Biochemist: The target is a Dabb family protein from Acidimicrobiia: MIHHVVMFRFRDGVTDDQVTGMHRAITAMPDAIDTIVEYRCGADLDLTDGTWDYALVGSFRTWDDYEVYRDHPVHQSILSDVISPLVAEKARVQFET

The starting nanobody, numbered sequentially along its chain: QVQLQESGGGLVQAGGSLRLSCTYSGQFFSLYSFGWFRQAPGKERETVATINAIDGKTQYADAVKGRFTISRDNAKDTVYLEMNSLKPEDTAVYYCASLFLPRRGGEYDNWGQGTQVTVSS

Predicted complex (target, then binder):
Amino acid sequence: MIHHVVMFRFRDGVTDDQVTGMHRAITAMPDAIDTIVEYRCGADLDLTDGTWDYALVGSFRTWDDYEVYRDHPVHQSILSDVISPLVAEKARVQFET
Amino acid sequence: QVQLQESGGGLVQAGGSLRLSCTYSGQFFSLYSFGWFRQAPGKERETVATINAIDGKTQYADAVKGRFTISRDNAKDTVYLEMNSLKPEDTAVYYCASLFLPRRGGEYDNWGQGTQVTVSS
């Protein structure tokens, strides 16, 4: 099982409504991309200092299935039209279990 | 609140042309598939034309192929139906509808109020 982990920091001036809209688009991805086994995401709880603003974890059976997701037109459209305009920084890690 | 609003309907003589517009007032217009549907009195609502969000592919009912064109303008958040060579059998209420992200078996779940098109013989 391949796990793809991403964290975002938002640009200055990003509103709660914009984050809600982004979250809606991200949570719709499993219905559009058949290779996603599990998909969890959400805004930071804002309970401790030094945390990032948003995180997601996607799980895939194989590396090939992750590549289908990575290159999927739905994923690319959400990245360019929804995520990229709001996100200043991102961090990634990918691991296998 | 209605997020889709149709305009451009009216009365036209057979052989004439109309352009319908459907404005979308929400977020992420580029991520929606859109369709034009129509319902004549005493008939079931039928698909006229669709345009896919991601690949932009269009589909048309056989009855309108070569006469109608669906298009979208992402800068204006607007979908169009250009109707040429209109016939009396094209008379109906025309609806715009949307579907967030294309998926297998997905149903259009957001509908405009409709605009009347009447084609006189």
């Amino acid at each position: 099982m391949i796990h793809h982990v991403v964290m975002f920091r938002f640009r200055d001036g990003v509103t709660d409504d914009q984050v809600t809209g982004m979250h809606r688009a991200i949570t719709a991805m499993p219905d559009a991309i058949d290779t996603i086994v599990e998909y969890r995401c959400g805004a930071d709880l804002d309970l401790t200092d030094g945390t990032w603003d948003y995180a997601l974890v996607g799980s895939f059976r194989t590396w090939d299935d992750y590549e289908v997701y990575r290159d999927h037109p739905v994923h690319q459209s959400i990245l360019s039209d929804v995520i990229s305009p709001l996100v200043a920084e991102k961090a990634r890690v990918q691991f296998e279990t | 609140q209605v997020q889709l609003q149709e305009s451009g309907g009216g009365l036209v003589q057979a052989g004439g042309s109309l352009r319908l517009s459907c404005t979308y007032s929400g977020q992420f217009f580029s991520l929606y598939s859109f369709g034009w549907f129509r319902q004549a009195p005493g008939k079931e609502r039928e698909t006229v034309a669709t345009i896919n969000a991601i690949d932009g592919k269009t589909q048309y009912a056989d009855a309108v192929k070569g006469r109608f064109t669906i298009s979208r303008d992402n800068a204006k958040d607007t979908v169009y139906l250009e109707m040429n060579s209109l016939k009396p059998e094209d008379t109906a209420v025309y609806y715009c509808a949307s579907l967030f992200l294309p998926r297998r078996g997905g149903e259009y779940d957001n509908w405009g109020q409709g605009t009347q098109v009447t084609v006189s013989s």

Structural biologist: Every structure and every effect on binding here is a computational prediction, not a measurement.

Biochemist: Taking that nanobody as the template, is I54V/P102S predicted to bind the target better?

Structural biologist: No, worse. The changes remove a methyl group in CDR2 and a rigid proline in CDR3. Neither design has a reliable predicted pose, so contacts cannot explain the drop. The template stays.

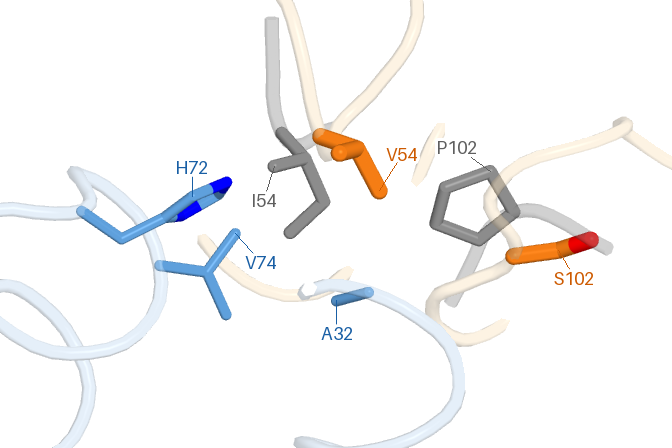
I54V/P102S near target A32, H72 and V74, with the old binder laid onto the new pose; old side chains are gray, new ones orange and target residues blue. Throughout, dashed lines are the polar contacts of just the one model drawn; some don't hold up in repeat predictions, and the text doesn't count them.

Biochemist: How is L101Y expected to fare against the template?

Structural biologist: It fares worse. A larger, aromatic side chain enters CDR3, but the binder's placement remains uncertain and offers no explanation. We keep the leucine.

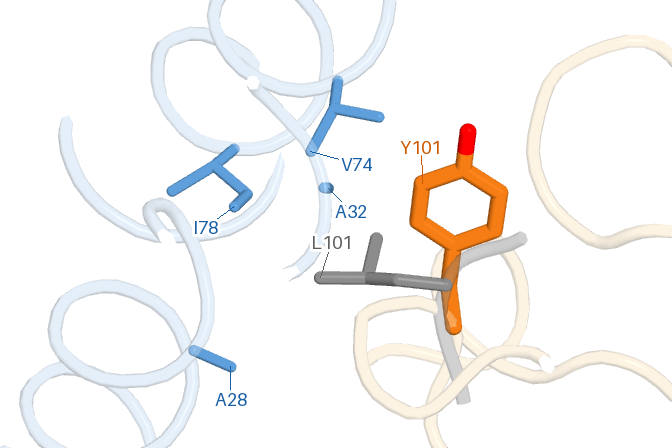
L101Y with target A28, A32, V74 and I78.

Biochemist: Is F28I/L31V a predicted improvement?

Structural biologist: No, a step backward. Both CDR1 side chains become smaller and beta-branched. There is still no trustworthy pose to interpret, and the starting sequence remains the template.

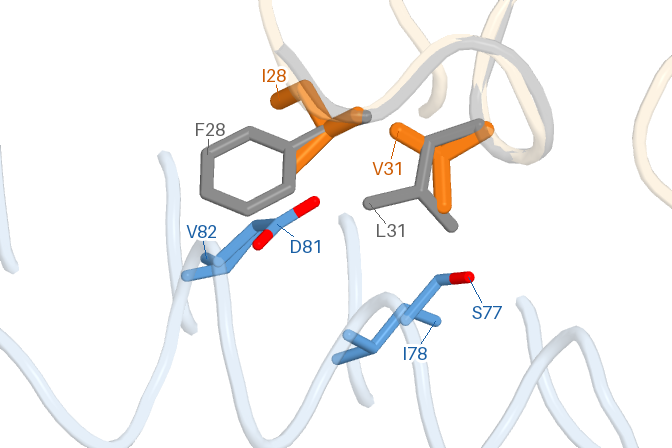
F28I/L31V near target S77, I78, D81 and V82, with the old binder laid onto the new pose.

Biochemist: Evaluate Q27M/F100L against the template.

Structural biologist: It probably outperforms it by a wide margin, and becomes the new template. A credible pose now appears, with binder M27 in CDR1 against target Q18, and binder L100 in CDR3 against target R24 and A28. Methionine and leucine are flexible and nonpolar, which may suit the methylene groups and small side chains of this helical surface. This round cannot divide the credit.

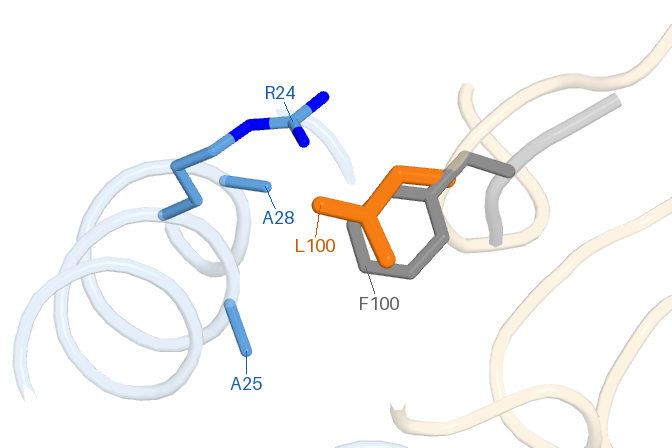
F100L with target R24, A25 and A28.

Biochemist: Would L31I/R104Q be expected to raise or lower binding?

Structural biologist: Raise it, most likely, so both changes carry forward. In CDR1, L31 lay against target S77 and I78, whereas I31 meets S77 and V82. In CDR3, R104 had a salt bridge to target D34, while Q104 finds no lasting partner. Elsewhere, binder I54 gains target V74, and binder L101 leaves target A32. Better nonpolar packing may outweigh the lost bridge, though neither change is isolated.

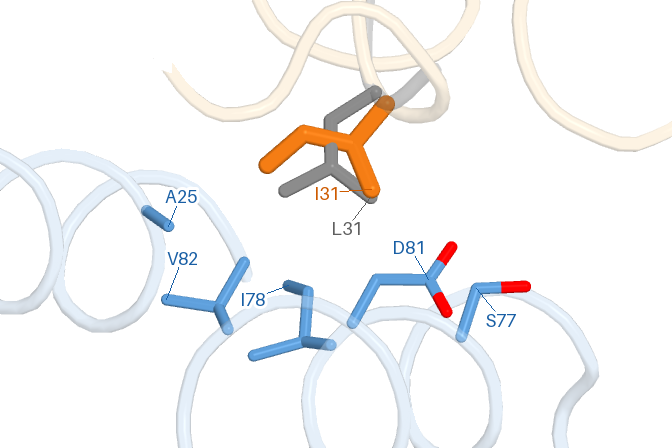
L31I with target A25, S77, I78, D81 and V82.

Biochemist: True or false: I31S/I54F is predicted to bind less tightly than the template.

Structural biologist: True, much less tightly, so we discard it. Binder I31 covered target S77 and V82, and binder I54 covered P73, V74 and S77. With the new pair, the pose becomes unreliable. Serine may be too small and polar for its patch, phenylalanine too bulky for its own, or both.

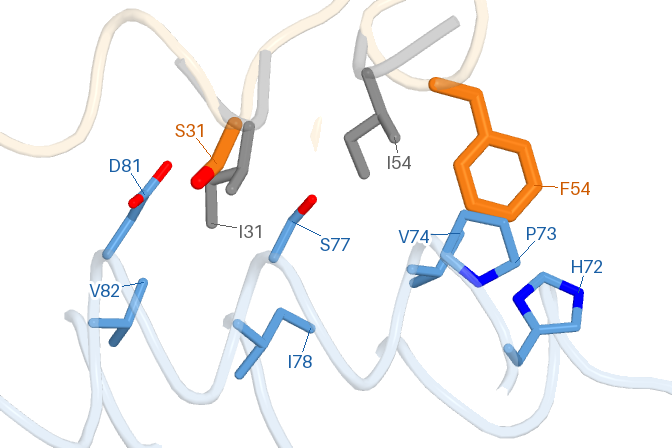
I31S/I54F laid onto the earlier pose, near target H72, P73, V74, S77, I78, D81 and V82.

Biochemist: Does F28Y/Y32I give better predicted binding?

Structural biologist: No, far worse, and the template stands. Binder F28 rested on target G21 and V82, while binder Y32 had no consistent contact. The variant has no dependable pose. Glycine leaves room for a ring to lie close to a helix, and an added hydroxyl might disturb that fit, but losing Y32 could also alter CDR1's shape.

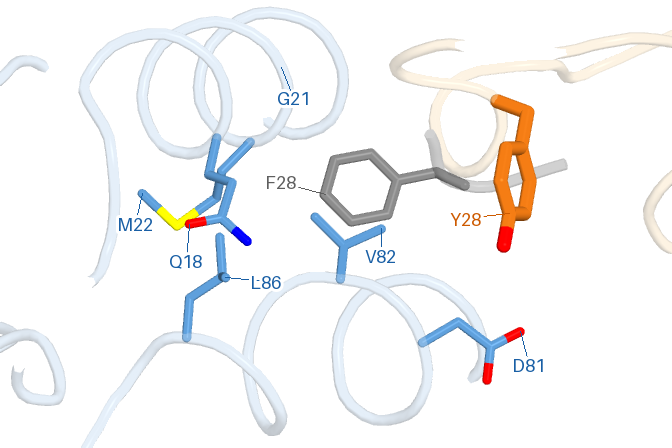
F28Y laid onto the earlier pose, near target Q18, G21, M22, D81, V82 and L86.

Biochemist: How does M27Q/I31L fare in the predictions?

Structural biologist: Far worse, so M27 and I31 stay. Binder M27 packed against target D17 and Q18, whereas glutamine only grazes those and G21. Leucine at 31 keeps target S77 but loses V82. Binder L101 regains target A32, evidently without compensating. These reversions together seem to loosen CDR1's hold on the helices.

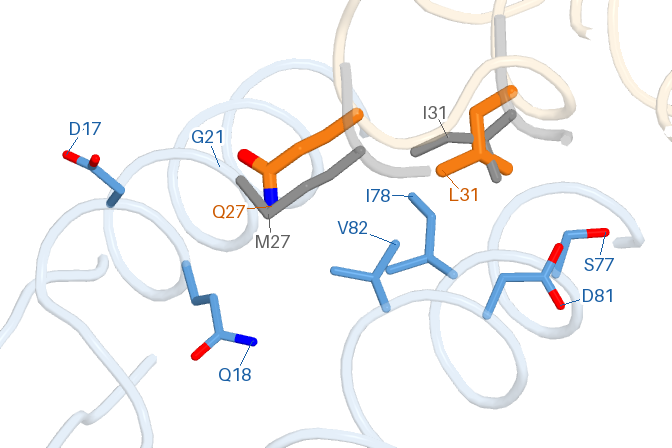
M27Q/I31L with target D17, Q18, G21, S77, I78, D81 and V82.

Biochemist: Is I31Y a predicted improvement on the template?

Structural biologist: No, a large step backward, and we keep isoleucine. Its contacts with target S77 and V82 give way to an uncertain pose. This change comes alone, so position 31 is clearly sensitive. I infer that the site suits a compact hydrophobic side chain and cannot accommodate tyrosine's ring.

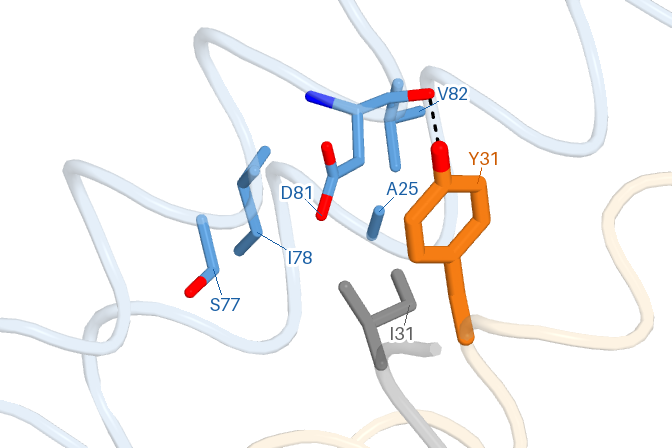
I31Y with target A25, S77, I78, D81 and V82.

Biochemist: Evaluate L101Y on the present template.

Structural biologist: It probably outperforms the template, and replaces it. Leucine touched target A28, V74 and I78. Tyrosine keeps those, adds A25, M29 and A32, and hydrogen-bonds to the backbone of A25 and M29. Its ring seems to fill a nonpolar hollow while its hydroxyl finds polar partners.

Binder R103 also gains target A28 and A32, and binder Q104 forms a backbone hydrogen bond with target D31. In exchange, binder I54, L100 and P102 lose target S77, A28 and V74, respectively. The same change hurt the starting design, so its benefit may require an already settled pose.

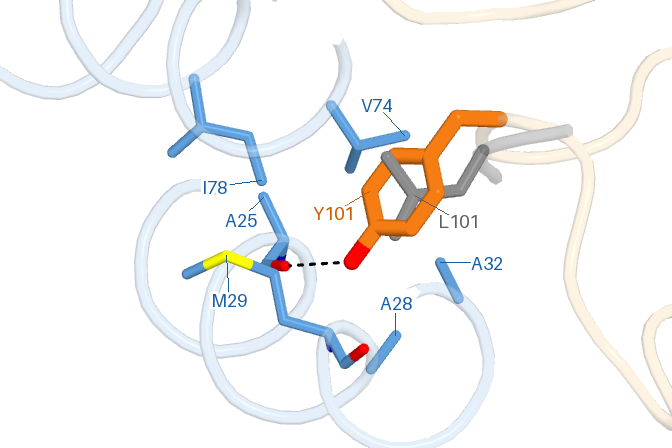
L101Y with target A25, A28, M29, A32, V74 and I78.

Biochemist: Should I31F/Y101W raise or lower predicted binding?

Structural biologist: Lower it sharply, most likely, so neither is kept. No convincing pose remains to support the contacts of binder I31 with target S77 and V82, or of binder Y101 with its hollow. Tryptophan is larger and lacks the hydroxyl, but a ring at 31, as in I31Y, could be enough to explain the loss.

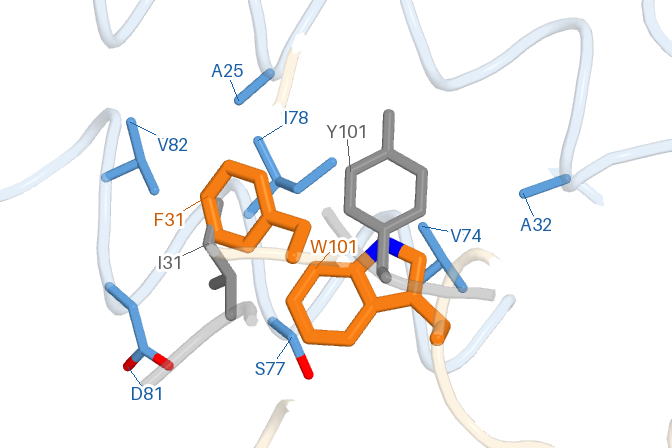
I31F/Y101W with target A25, A32, V74, S77, I78, D81 and V82.

Biochemist: True or false: Y32N/R103E is expected to bind less tightly.

Structural biologist: True, by a lot, and the template holds. Binder Y32 only brushed target R24, while binder R103 lay along A28, D31 and A32. The variant cannot be placed reliably. Glutamate would bring negative charge near target D31, a plausible source of repulsion, although Y32N may contribute.

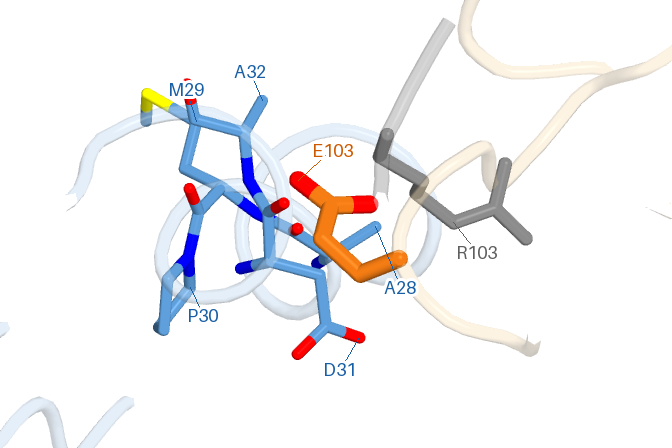
R103E laid onto the earlier pose, near target A28, M29, P30, D31 and A32.

Biochemist: Is F28L/R103S predicted to bind better?

Structural biologist: No, far worse, and we drop it. Both side chains shrink, and the pose turns doubtful. Leucine may not cover target G21 and V82 as the binder's ring did, and serine lacks arginine's reach along target A28, D31 and A32. Either could be responsible.

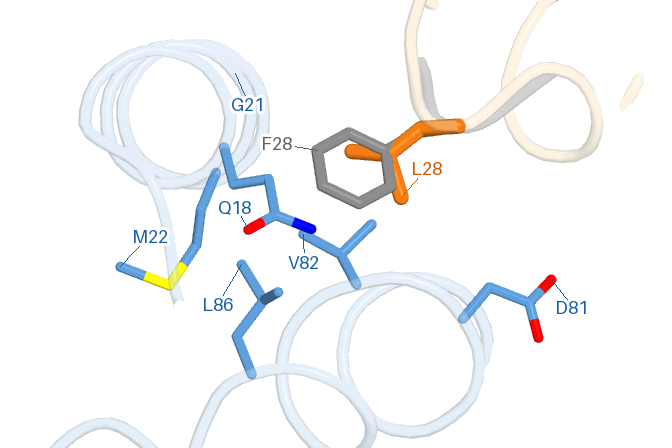
F28L laid onto the earlier pose, near target Q18, G21, M22, D81, V82 and L86.

Biochemist: How is Y101L/R103D expected to fare?

Structural biologist: Worse, so the template is unchanged. Leucine retains target A28, V74 and I78, but gives up A25, M29, A32 and tyrosine's hydrogen bonds. Binder D103 holds none of arginine's contacts, and binder Q104 loses its backbone bond to target D31. Binder I54 and P102 recover target S77 and V74, respectively, which apparently cannot offset the weaker CDR3 grip.

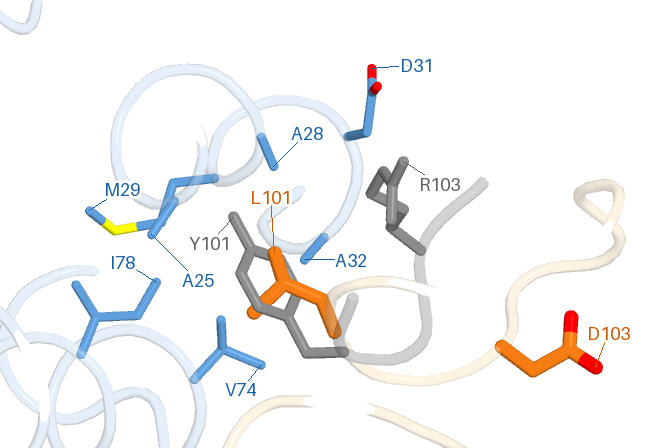
Y101L/R103D with target A25, A28, M29, D31, A32, V74 and I78.

Biochemist: On this template, is I54V/P102S a predicted improvement?

Structural biologist: No, a large step backward, and it is set aside. Valine keeps isoleucine's contacts with target P73 and V74. Binder P102 hardly reached target A32, and serine meets A28 instead. The losses lie elsewhere: binder I31 leaves target S77, and binder R103 leaves A28 and D31. Proline may help shape CDR3, though the shorter valine could also shift the fit.

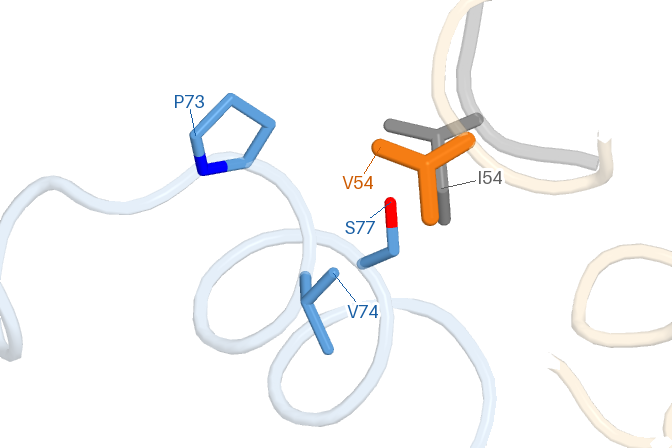
I54V with target P73, V74 and S77.

Biochemist: Evaluate F28I/Y101F against the template.

Structural biologist: It probably underperforms badly, so we keep F28 and Y101. The pose is no longer credible. Phenylalanine at 101 lacks the hydroxyl for bonding to the backbone of target A25 and M29, and isoleucine at 28 removes the ring from target G21 and V82. The pairing prevents us from blaming the hydroxyl alone.

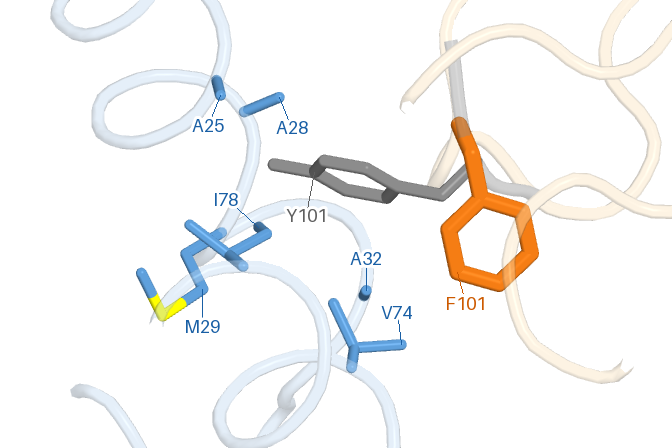
Y101F with target A25, A28, M29, A32, V74 and I78.

Biochemist: Would L100F be expected to raise or lower binding?

Structural biologist: Lower it greatly, most likely, and leucine stays. Binder L100 leaned on target R24, and restoring phenylalanine alone leaves no secure pose. The ring may crowd the helix or distort CDR3. That suggests F100L contributed to the earlier gain from Q27M/F100L.

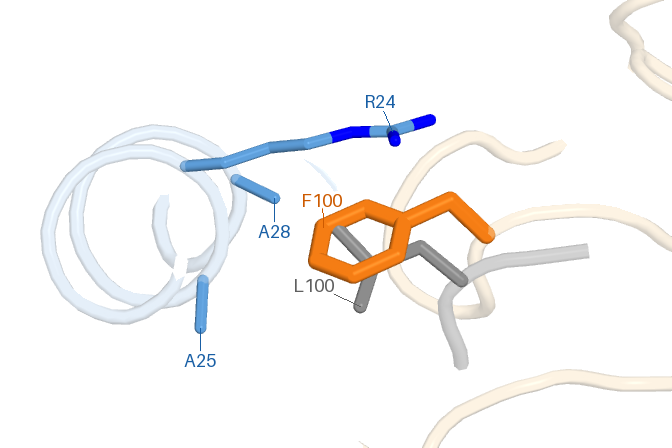
L100F with target R24, A25 and A28.

Biochemist: True or false: N52E/Q104R is predicted to bind less tightly.

Structural biologist: False; it is predicted to bind more tightly, and becomes the template. Binder R104 keeps glutamine's backbone bond to target D31, packs against that residue, hydrogen-bonds to the backbone of P30 and restores the salt bridge with D34. Binder I54 also regains target S77. Neither residue at 52, in CDR2, makes a persistent contact. Arginine complementing this acidic patch is the likelier explanation, but an indirect effect of E52 remains possible.

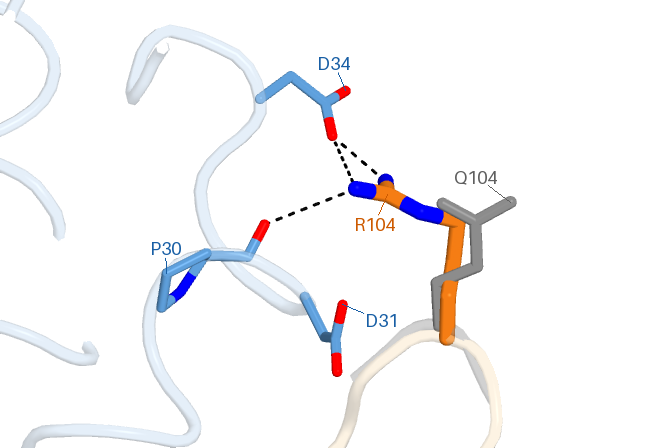
Q104R with target P30, D31 and D34.

Biochemist: Does F28L/Y32F improve predicted binding?

Structural biologist: No, it is far worse, and the template stays. Binder F28 sat against target G21 and V82, and binder Y32 just skimmed R24. The variant has no reliable placement. Every replacement of F28 has fared poorly, suggesting that its ring matters, though each came with another change.

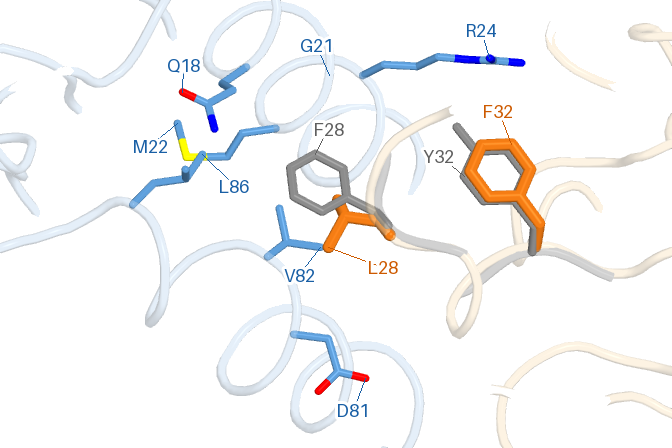
F28L/Y32F laid onto the earlier pose, near target Q18, G21, M22, R24, D81, V82 and L86.

Biochemist: Which design comes out best overall?

Structural biologist: The one carrying Q27M/L31I/N52E/F100L/L101Y, with R104 back as it began. It has a confident modelled interface and is predicted to bind far better than the start: QVQLQESGGGLVQAGGSLRLSCTYSGMFFSIYSFGWFRQAPGKERETVATIEAIDGKTQYADAVKGRFTISRDNAKDTVYLEMNSLKPEDTAVYYCASLLYPRRGGEYDNWGQGTQVTVSS

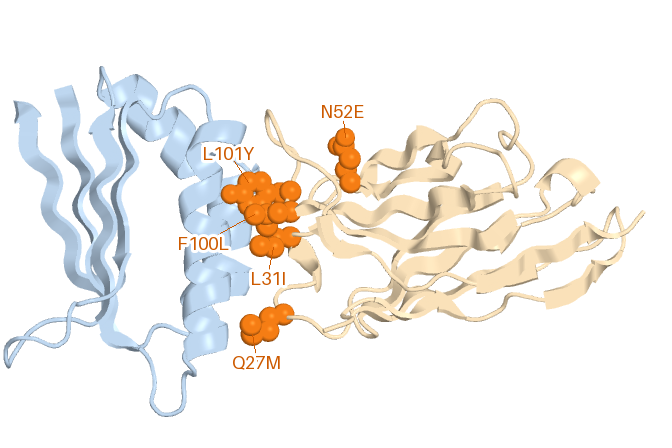
The final complex, with the target pale blue, the binder pale orange and side chains that differ from the start as orange spheres.

Biochemist: What does this target want from a binder?

Structural biologist: The predictions favor close nonpolar packing on its helices, with polar contacts alongside. In CDR1, that means methionine at 27 against target D17 and Q18, phenylalanine at 28 over G21 and V82, serine at 30 hydrogen-bonding to D81, and isoleucine at 31 against S77 and V82. In CDR2, isoleucine at 54 covers target P73, V74 and S77.

In CDR3, they favor leucine at 100 beside target R24, and tyrosine at 101 reaching the backbone of A25 and M29 while packing on V74 and I78. Arginines at 103 and 104 suit the target's acidic stretch around D31 and D34.

The clearest things to avoid are tyrosine at binder position 31 and phenylalanine at 100. Paired changes also argue, less directly, against replacing the binder's F28, Y32, I54 or P102, or putting an acidic residue at 103.